Engineer: A tyrosine sits on a strand beside a run of acidic residues in our target, a bacterial DUF1830 domain-containing protein. The binder is an antibody Fv, numbered sequentially along each chain.

Target: MLKFNLETSFVVCINNQEYQASLEVRKIYQIIPDSRAAEHQFIRVIDESGEDYLYPVAYFVPIELPKAVEVIFA

Starting binder: VH: EVQLQQSGPVLVKPGASVKISCKASGYKFTRHDMHWVRQSNGKSLEWIGRIWSIIDEESYKHNFKDKASLTVDKSSSTAYMELHSLTSEDSAVYYCARDKTRYWGQGTTLTVSS VL: QAVVTQESALTTSPGETVTLTCRSSTGSVSALSPVNWVQEKPDHLFTGLIAGAYYRFPGVPARFSGSLIGDKAALTITGAQTEDEAIYFCALFYNGVHVFGGGTKLTVL

Backbone model:
Amino acid sequence: MLKFNLETSFVVCINNQEYQASLEVRKIYQIIPDSRAAEHQFIRVIDESGEDYLYPVAYFVPIELPKAVEVIFA
Amino acid sequence: EVQLQQSGPVLVKPGASVKISCKASGYKFTRHDMHWVRQSNGKSLEWIGRIWSIIDEESYKHNFKDKASLTVDKSSSTAYMELHSLTSEDSAVYYCARDKTRYWGQGTTLTVSS
Amino acid sequence: QAVVTQESALTTSPGETVTLTCRSSTGSVSALSPVNWVQEKPDHLFTGLIAGAYYRFPGVPARFSGSLIGDKAALTITGAQTEDEAIYFCALFYNGVHVFGGGTKLTVL
């Protein structure tokens, strides 16, 4: 179940192998929808660097956040 | 074991174009971006841009948008940078680097001489 | 346009703690302004040390640490060694691009 829709904006990192400087496991990240990356099993994530990067989609699980939590990512 | 092997030094005349290669080994090429950076006269470094090999997506610093073109050949795990309309101000050592600039190539010296 | 400023040179001795700094002309460096640190040793030997201001790459000696101090980013070498003599660059991310500082030449005597 790795399906993302237009409303998917946040993910939880469940694997950071080979990306330990950019991702922390169990941390929530904002994504930018990217259909071209999705065709290759990648997801565009705003990582610890503050810039968007492409990561294997299998490293994440989609999550829905309450509006009060979403505002702290702005 | 990660290695970035760059093509050899180049001497060209003003106005020419040059293509510098960066052959990667020791990792899955499509799992990482490739950055390009130059160092002029042994001074500060300038970031040129990056490319994502999996989708051929490029980002450039504004002043390099018309100077540099980044490409990849996934089958040979090789990144390329083509530099256009060269002037003496472009003489520098050019580097490829990956993974948030963790790993660097050995550099390619470019000399533009009239 | 952002200008990234570093000390041009610092001198330390083996066993001493030394801190290199990195500041932006556009204001305070913050946790949301990622900072990378890179080491250049002789013959253009470049190696990344720190990403995202704090995250030391695997294999980088533990004596290297990254932090934010006041309005600056900092690289601290706790217990400097003679092999740490090198040029150290920082790079800040601004508006989707990376901007390097001029580098700090660290001498260990």
């Amino acid at each position: 179940m790795l399906k993302f829709n237009l409303e998917t904006s946040f993910v939880v990192c469940i694997n950071n192998q080979e990306y330990q400087a950019s991702l922390e496991v169990r941390k929530i990240y904002q994504i930018i929808p990217d259909s071209r990356a999705a065709e290759h099993q990648f997801i565009r994530v705003i990582d610890e660097s503050g810039e968007d990067y492409l990561y294997p989609v299998a490293y994440f699980v989609p999550i829905e956040l309450p509006k009060a939590v979403e505002v702290i990512f702005a | 074991e990660v290695q970035l092997q760059q093509s050899g030094p180049v001497l060209v005349k003003p106005g020419a174009s040059v293509k510098i290669s960066c052959k990667a080994s020791g990792y899955k090429f499509t799992r990482h971006d490739m950055h390009w950076v130059r160092q002029s006269n042994g001074k500060s470094l300038e970031w040129i841009g990056r490319i994502w090999s999996i989708i051929d997506e490029e980002s450039y610093k504004h002043n390099f948008k018309d100077k540099a073109s980044l490409t990849v050949d996934k089958s040979s795990s090789t990144a390329y940078m083509e530099l256009h309309s060269l002037t003496s101000e472009d003489s520098a050592v050019y580097y490829c680097a990956r993974d948030k600039t963790r790993y660097w190539g050995q550099g390619t010296t470019l000399t533009v001489s009239s | 346009q952002a200008v990234v400023t570093q000390e041009s040179a610092l001198t330390t001795s083996p066993g001493e703690t030394v801190t290199l700094t990195c500041r932006s002309s556009t204001g305070s460096v913050s946790a949301l302004s990622p900072v990378n640190w890179v080491q250049e040793k002789p013959d253009h030997l470049f190696t990344g040390l720190i990403a995202g201001a704090y995250y030391r790459f695997p294999g980088v000696p533990a004596r290297f640490s990254g932090s934010l101090i006041g309005d600056k980013a900092a690289l601290t070498i706790t217990g400097a060694q003679t092999e740490d003599e090198a040029i150290y660059f920082c790079a800040l991310f601004y508006n989707g691009v990376h901007v390097f500082g001029g580098g700090t030449k660290l001498t260990v005597l």

Analyst: Every structure here, and every gain, loss or neutral effect, is a computational estimate rather than a measurement.

Engineer: With heavy-chain arginine 31 to tyrosine and light-chain histidine 98 to tryptophan, would the binder hold on more firmly?

Analyst: No, about as firmly, by prediction. In CDR-H1, Tyr31 keeps arginine's contacts with target Phe42 and Pro56 and its backbone hydrogen bond to target Tyr19. Neither residue at light-chain 98 makes steady contact. The start remains our baseline.

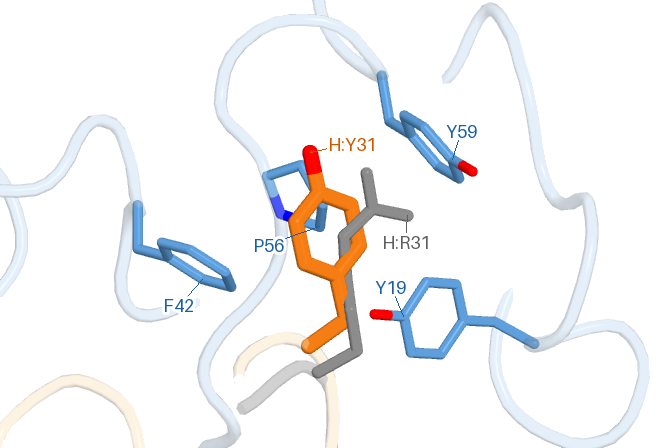
Heavy-chain arginine 31 (old, gray) to tyrosine (new, orange), with target Tyr19, Phe42 and Pro56 (blue). These views use one predicted model apiece and draw its polar contacts as dashes; some don't hold up in repeat predictions, and the text doesn't count them.

Engineer: Do heavy-chain arginine 31 to leucine and isoleucine 54 to asparagine improve or worsen binding?

Analyst: Neither; the prediction looks neutral, so the baseline stands. Leu31 trades target Pro56 for Glu18, while Asn54 in CDR-H2 keeps target Phe42 but loses His40. The backbone bond survives again, perhaps explaining position 31's tolerance.

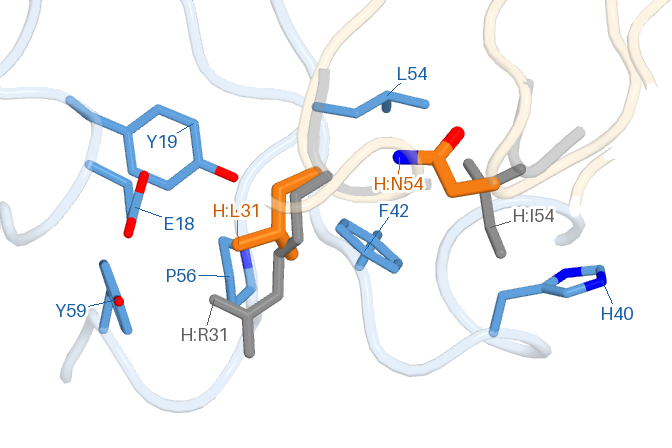
Heavy-chain arginine 31 to leucine and isoleucine 54 to asparagine, with target Glu18, Tyr19, His40 and Phe42.

Engineer: Does light-chain phenylalanine 93 to tryptophan strengthen binding?

Analyst: No, predicted binding stays about the same. Either ring in CDR-L3 rests against target Glu51, and the larger finds no new partner. Phenylalanine stays.

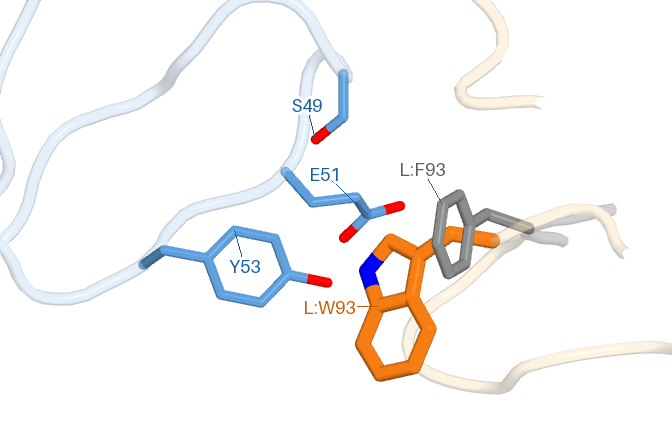
Light-chain phenylalanine 93 to tryptophan, the old binder overlaid on the new pose, with target Glu51.

Engineer: Tell me whether heavy-chain arginine 31 to methionine, tryptophan 52 to aspartate and isoleucine 54 to glutamate gain or lose affinity.

Analyst: The design loses much predicted affinity and has no reliable pose. Heavy-chain Trp52 covered target Tyr53 and Leu54, and Ile54 met target His40 and Phe42. Carboxylates probably suit that largely nonpolar patch poorly, though no substitution is isolated.

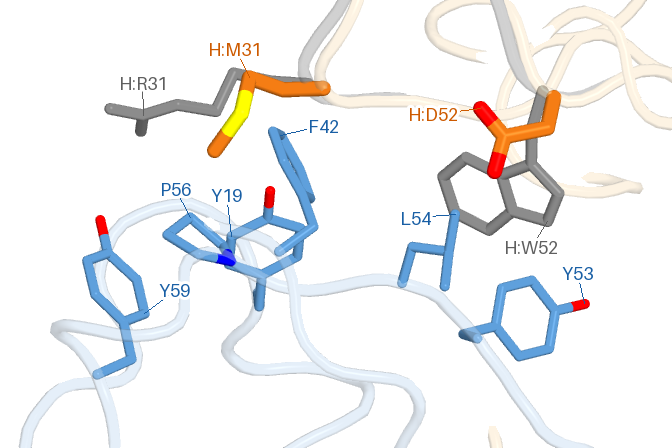
Heavy-chain arginine 31 to methionine and tryptophan 52 to aspartate, overlaid on the earlier pose, with target Phe42, Tyr53 and Leu54.

Engineer: Would heavy-chain histidine 32 to phenylalanine and isoleucine 54 to valine give a firmer hold?

Analyst: Yes, a firmer one is predicted, and this becomes the baseline. Position 32 still lies against target Tyr19, and 54 against target His40 and Phe42. The unchanged contacts don't explain the gain, and neither substitution alone can be credited.

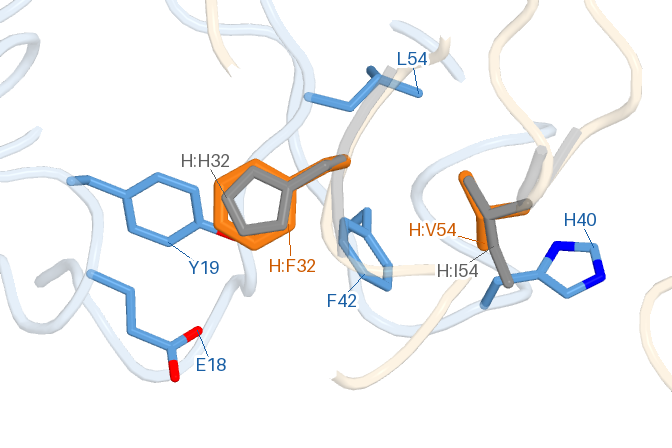
Heavy-chain histidine 32 to phenylalanine and isoleucine 54 to valine, with target Tyr19, His40 and Phe42.

Engineer: Can you tell me whether heavy-chain aspartate 99 to glutamine improves or worsens binding?

Analyst: Neither, as modelled. In CDR-H3, glutamine reaches target Tyr53 where aspartate had no steady partner, but heavy-chain Trp52 loses that same tyrosine. Gains and losses across the interface may cancel. Aspartate stays.

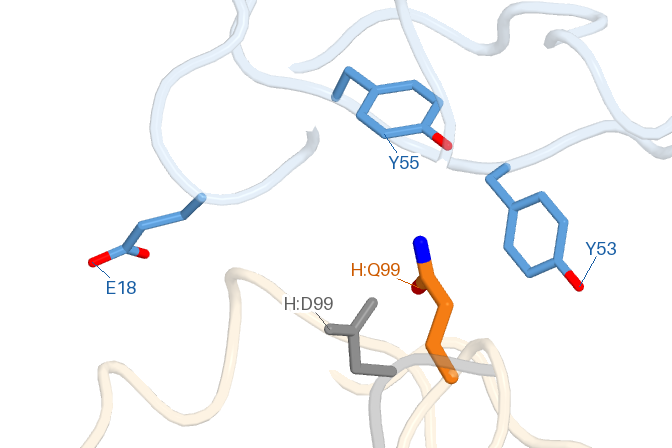
Heavy-chain aspartate 99 to glutamine, with target Glu18, Tyr53 and Tyr55.

Engineer: Does heavy-chain aspartate 33 to alanine strengthen binding?

Analyst: Yes, predicted binding strengthens, and alanine joins the baseline. This CDR-H1 position gives up touching target Tyr53, while heavy-chain Arg50 gains a salt bridge to target Asp52. Removing a negative charge near an acidic strand plausibly helps.

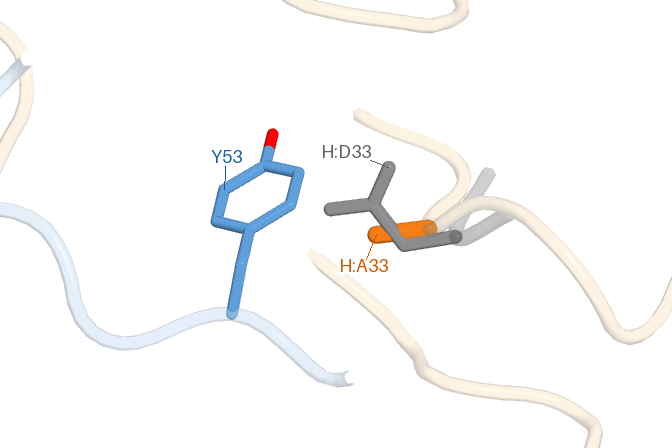
Heavy-chain aspartate 33 to alanine, with target Tyr53.

Engineer: Tell me whether heavy-chain isoleucine 55 to alanine gains or loses affinity.

Analyst: It loses a great deal of computed affinity. This CDR-H2 isoleucine nestled against target Arg36 on a helix and Leu54 on a strand. Alanine only grazes Arg36 and seems too short to span them.

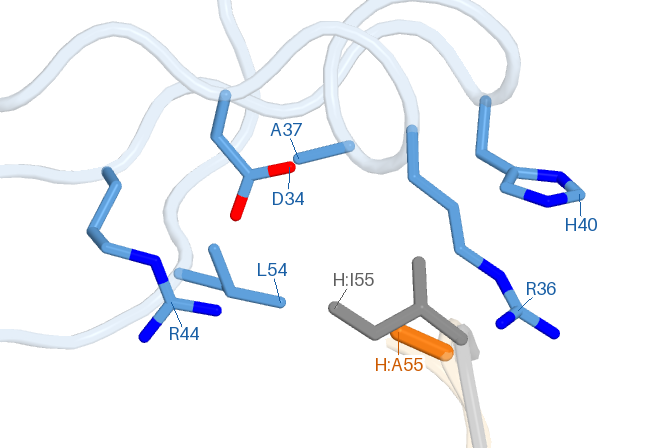
Heavy-chain isoleucine 55 to alanine, with target Arg36 and Leu54.

Engineer: With heavy-chain valine 54 to tyrosine and isoleucine 55 to leucine, would it hold more firmly?

Analyst: No, less firmly, by prediction. Tyr54 keeps valine's partners, and Leu55 adds target Ala37, His40 and a backbone hydrogen bond to Arg36. However, heavy-chain Arg31 loses its salt bridge to target Glu18, so the new shapes may shift the fit elsewhere.

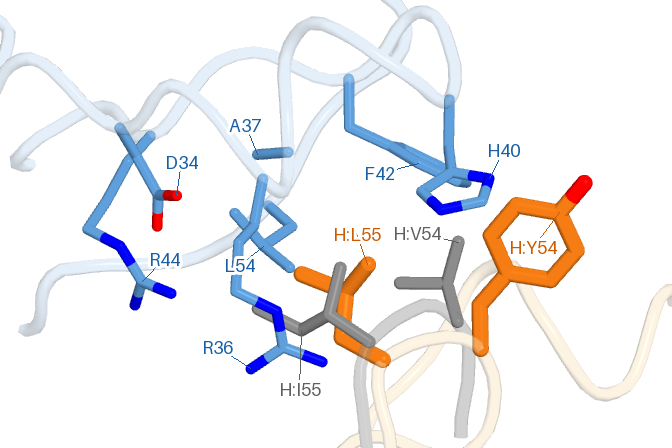
Heavy-chain valine 54 to tyrosine and isoleucine 55 to leucine, with target Arg36, Ala37, His40 and Phe42.

Engineer: Do heavy-chain arginine 50 to tyrosine and lysine 100 to arginine improve or worsen binding?

Analyst: They worsen predicted binding greatly, leaving the pose uncertain. Arg50 in CDR-H2 formed salt bridges with target Glu51 and Asp52, and Lys100 in CDR-H3 with target Asp47 and Glu51. Tyrosine removes one charge and arginine reshapes the other; either could be responsible.

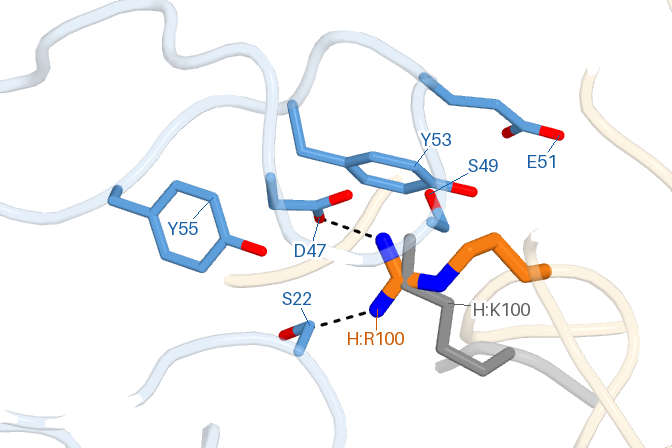
Heavy-chain lysine 100 to arginine, with target Asp47, Ser49 and Glu51.

Engineer: Does heavy-chain arginine 50 to serine, with light-chain phenylalanine 57 to serine, strengthen binding?

Analyst: No, modelled binding gets far weaker. Neither serine engages the target steadily, so arginine's salt bridges and the CDR-L2 ring's contact with target Ala21 vanish together. Heavy-chain Lys100 also loses its hydrogen bond to target Ser49.

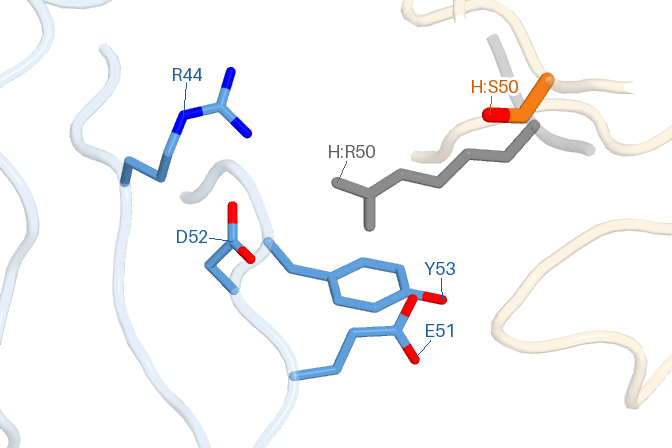
Heavy-chain arginine 50 to serine, with target Arg44, Glu51 and Asp52.

Engineer: Is affinity gained or lost with heavy-chain lysine 100 to alanine, plus light-chain tyrosine 55 to valine and phenylalanine 93 to arginine?

Analyst: A large loss is predicted, without a dependable pose. Alanine cannot make lysine's salt bridges, and the light chain gives up rings that met target Gln20, Ala21, Gly50 and Glu51. Their shares can't be separated.

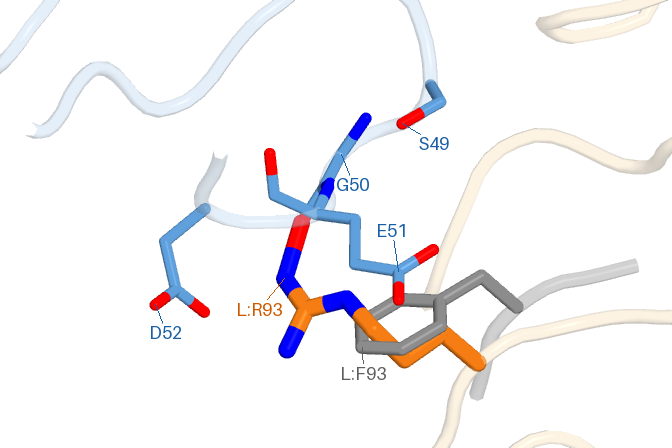
Light-chain phenylalanine 93 to arginine, with target Gly50 and Glu51.

Engineer: Would heavy-chain isoleucine 55 to proline, plus light-chain tyrosine 55 to serine and phenylalanine 93 to methionine, tighten the hold?

Analyst: No, a far looser hold is expected. Proline keeps isoleucine's partners, but light-chain Ser55 loses target Gln20, Met93 loses target Gly50, and heavy-chain Arg31 loses target Glu18 and Phe42. Proline's rigid backbone might distort CDR-H2, though all three could contribute.

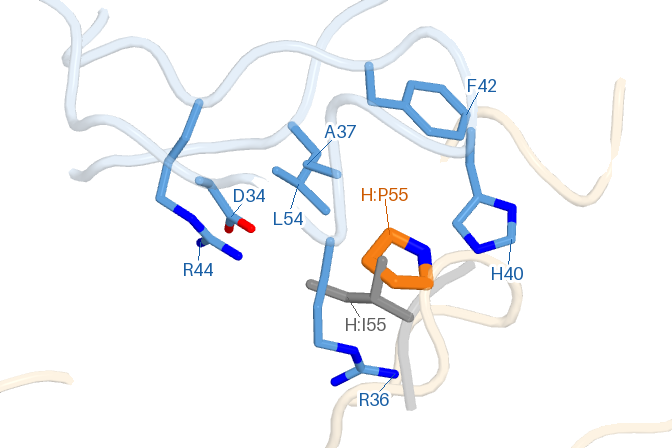
Heavy-chain isoleucine 55 to proline, with target Arg36, Ala37 and Leu54.

Engineer: Do heavy-chain phenylalanine 32 to proline, arginine 50 to lysine and lysine 100 to histidine improve or worsen binding?

Analyst: They sharply worsen computed binding, and no trustworthy pose emerges. Proline removes the ring against target Tyr19, lysine has less reach than arginine, and mostly neutral histidine is a poor partner for acids. Any could matter.

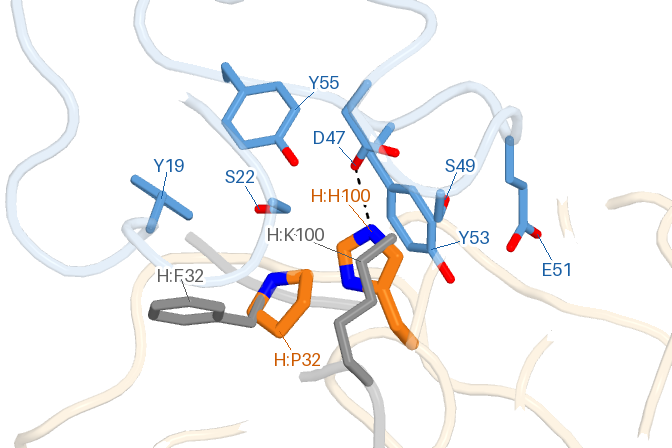
Heavy-chain lysine 100 to histidine and phenylalanine 32 to proline, with target Tyr19, Asp47 and Glu51.

Engineer: Do heavy-chain tryptophan 52 to phenylalanine and threonine 101 to glutamate, with light-chain phenylalanine 93 to tryptophan, strengthen binding?

Analyst: Yes, predicted binding strengthens, and all three are kept. Heavy-chain Phe52 still covers target Tyr53 and Leu54, and position 101 still lacks a steady partner. Light-chain Trp93, neutral alone earlier, keeps target Glu51 but loses Gly50, while light-chain His98 loses a hydrogen bond to that glutamate. These contacts leave the gain unexplained.

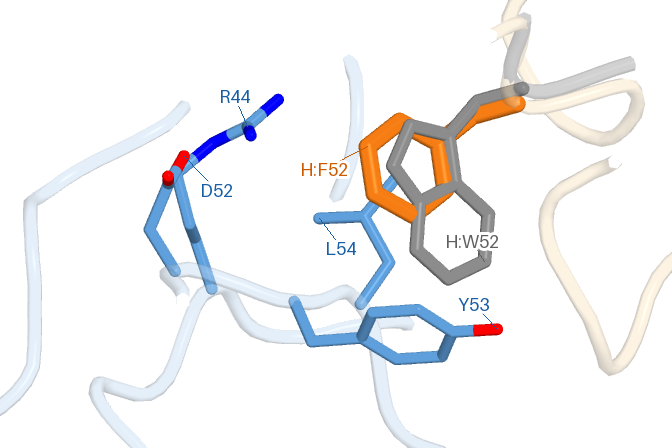
Heavy-chain tryptophan 52 to phenylalanine, with target Tyr53 and Leu54.

Engineer: Which design is best overall?

Analyst: That one, predicted to bind far better than the start. It carries heavy-chain Phe32, Ala33, Phe52, Val54 and Glu101, plus light-chain Trp93.

Final binder: VH: EVQLQQSGPVLVKPGASVKISCKASGYKFTRFAMHWVRQSNGKSLEWIGRIFSVIDEESYKHNFKDKASLTVDKSSSTAYMELHSLTSEDSAVYYCARDKERYWGQGTTLTVSS VL: QAVVTQESALTTSPGETVTLTCRSSTGSVSALSPVNWVQEKPDHLFTGLIAGAYYRFPGVPARFSGSLIGDKAALTITGAQTEDEAIYFCALWYNGVHVFGGGTKLTVL

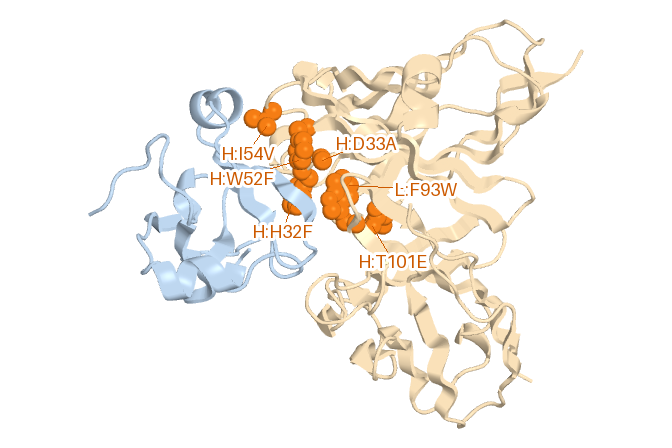
The final complex, target pale blue and binder pale orange, with changed side chains as orange spheres.

Engineer: What does this target want from a binder?

Analyst: The predictions favor positive charges facing target Asp47, Glu51 and Asp52, specifically heavy-chain Arg50 and Lys100. Every design replacing either fares far worse, though always alongside other substitutions. Nearby, heavy-chain 33 does better as alanine than aspartate.

Around those charges, they favor heavy-chain rings at 32 and 52 against target Tyr19 and Tyr53, a compact nonpolar residue at 54, and isoleucine at 55 spanning target Arg36 and Leu54. Light-chain rings at 55, 57 and 93 complete the surface, and heavy-chain 31 appears tolerant. They argue against shrinking heavy-chain 55 to alanine and, less certainly, against acids at heavy-chain 52 and 54 or prolines at heavy-chain 32 and 55.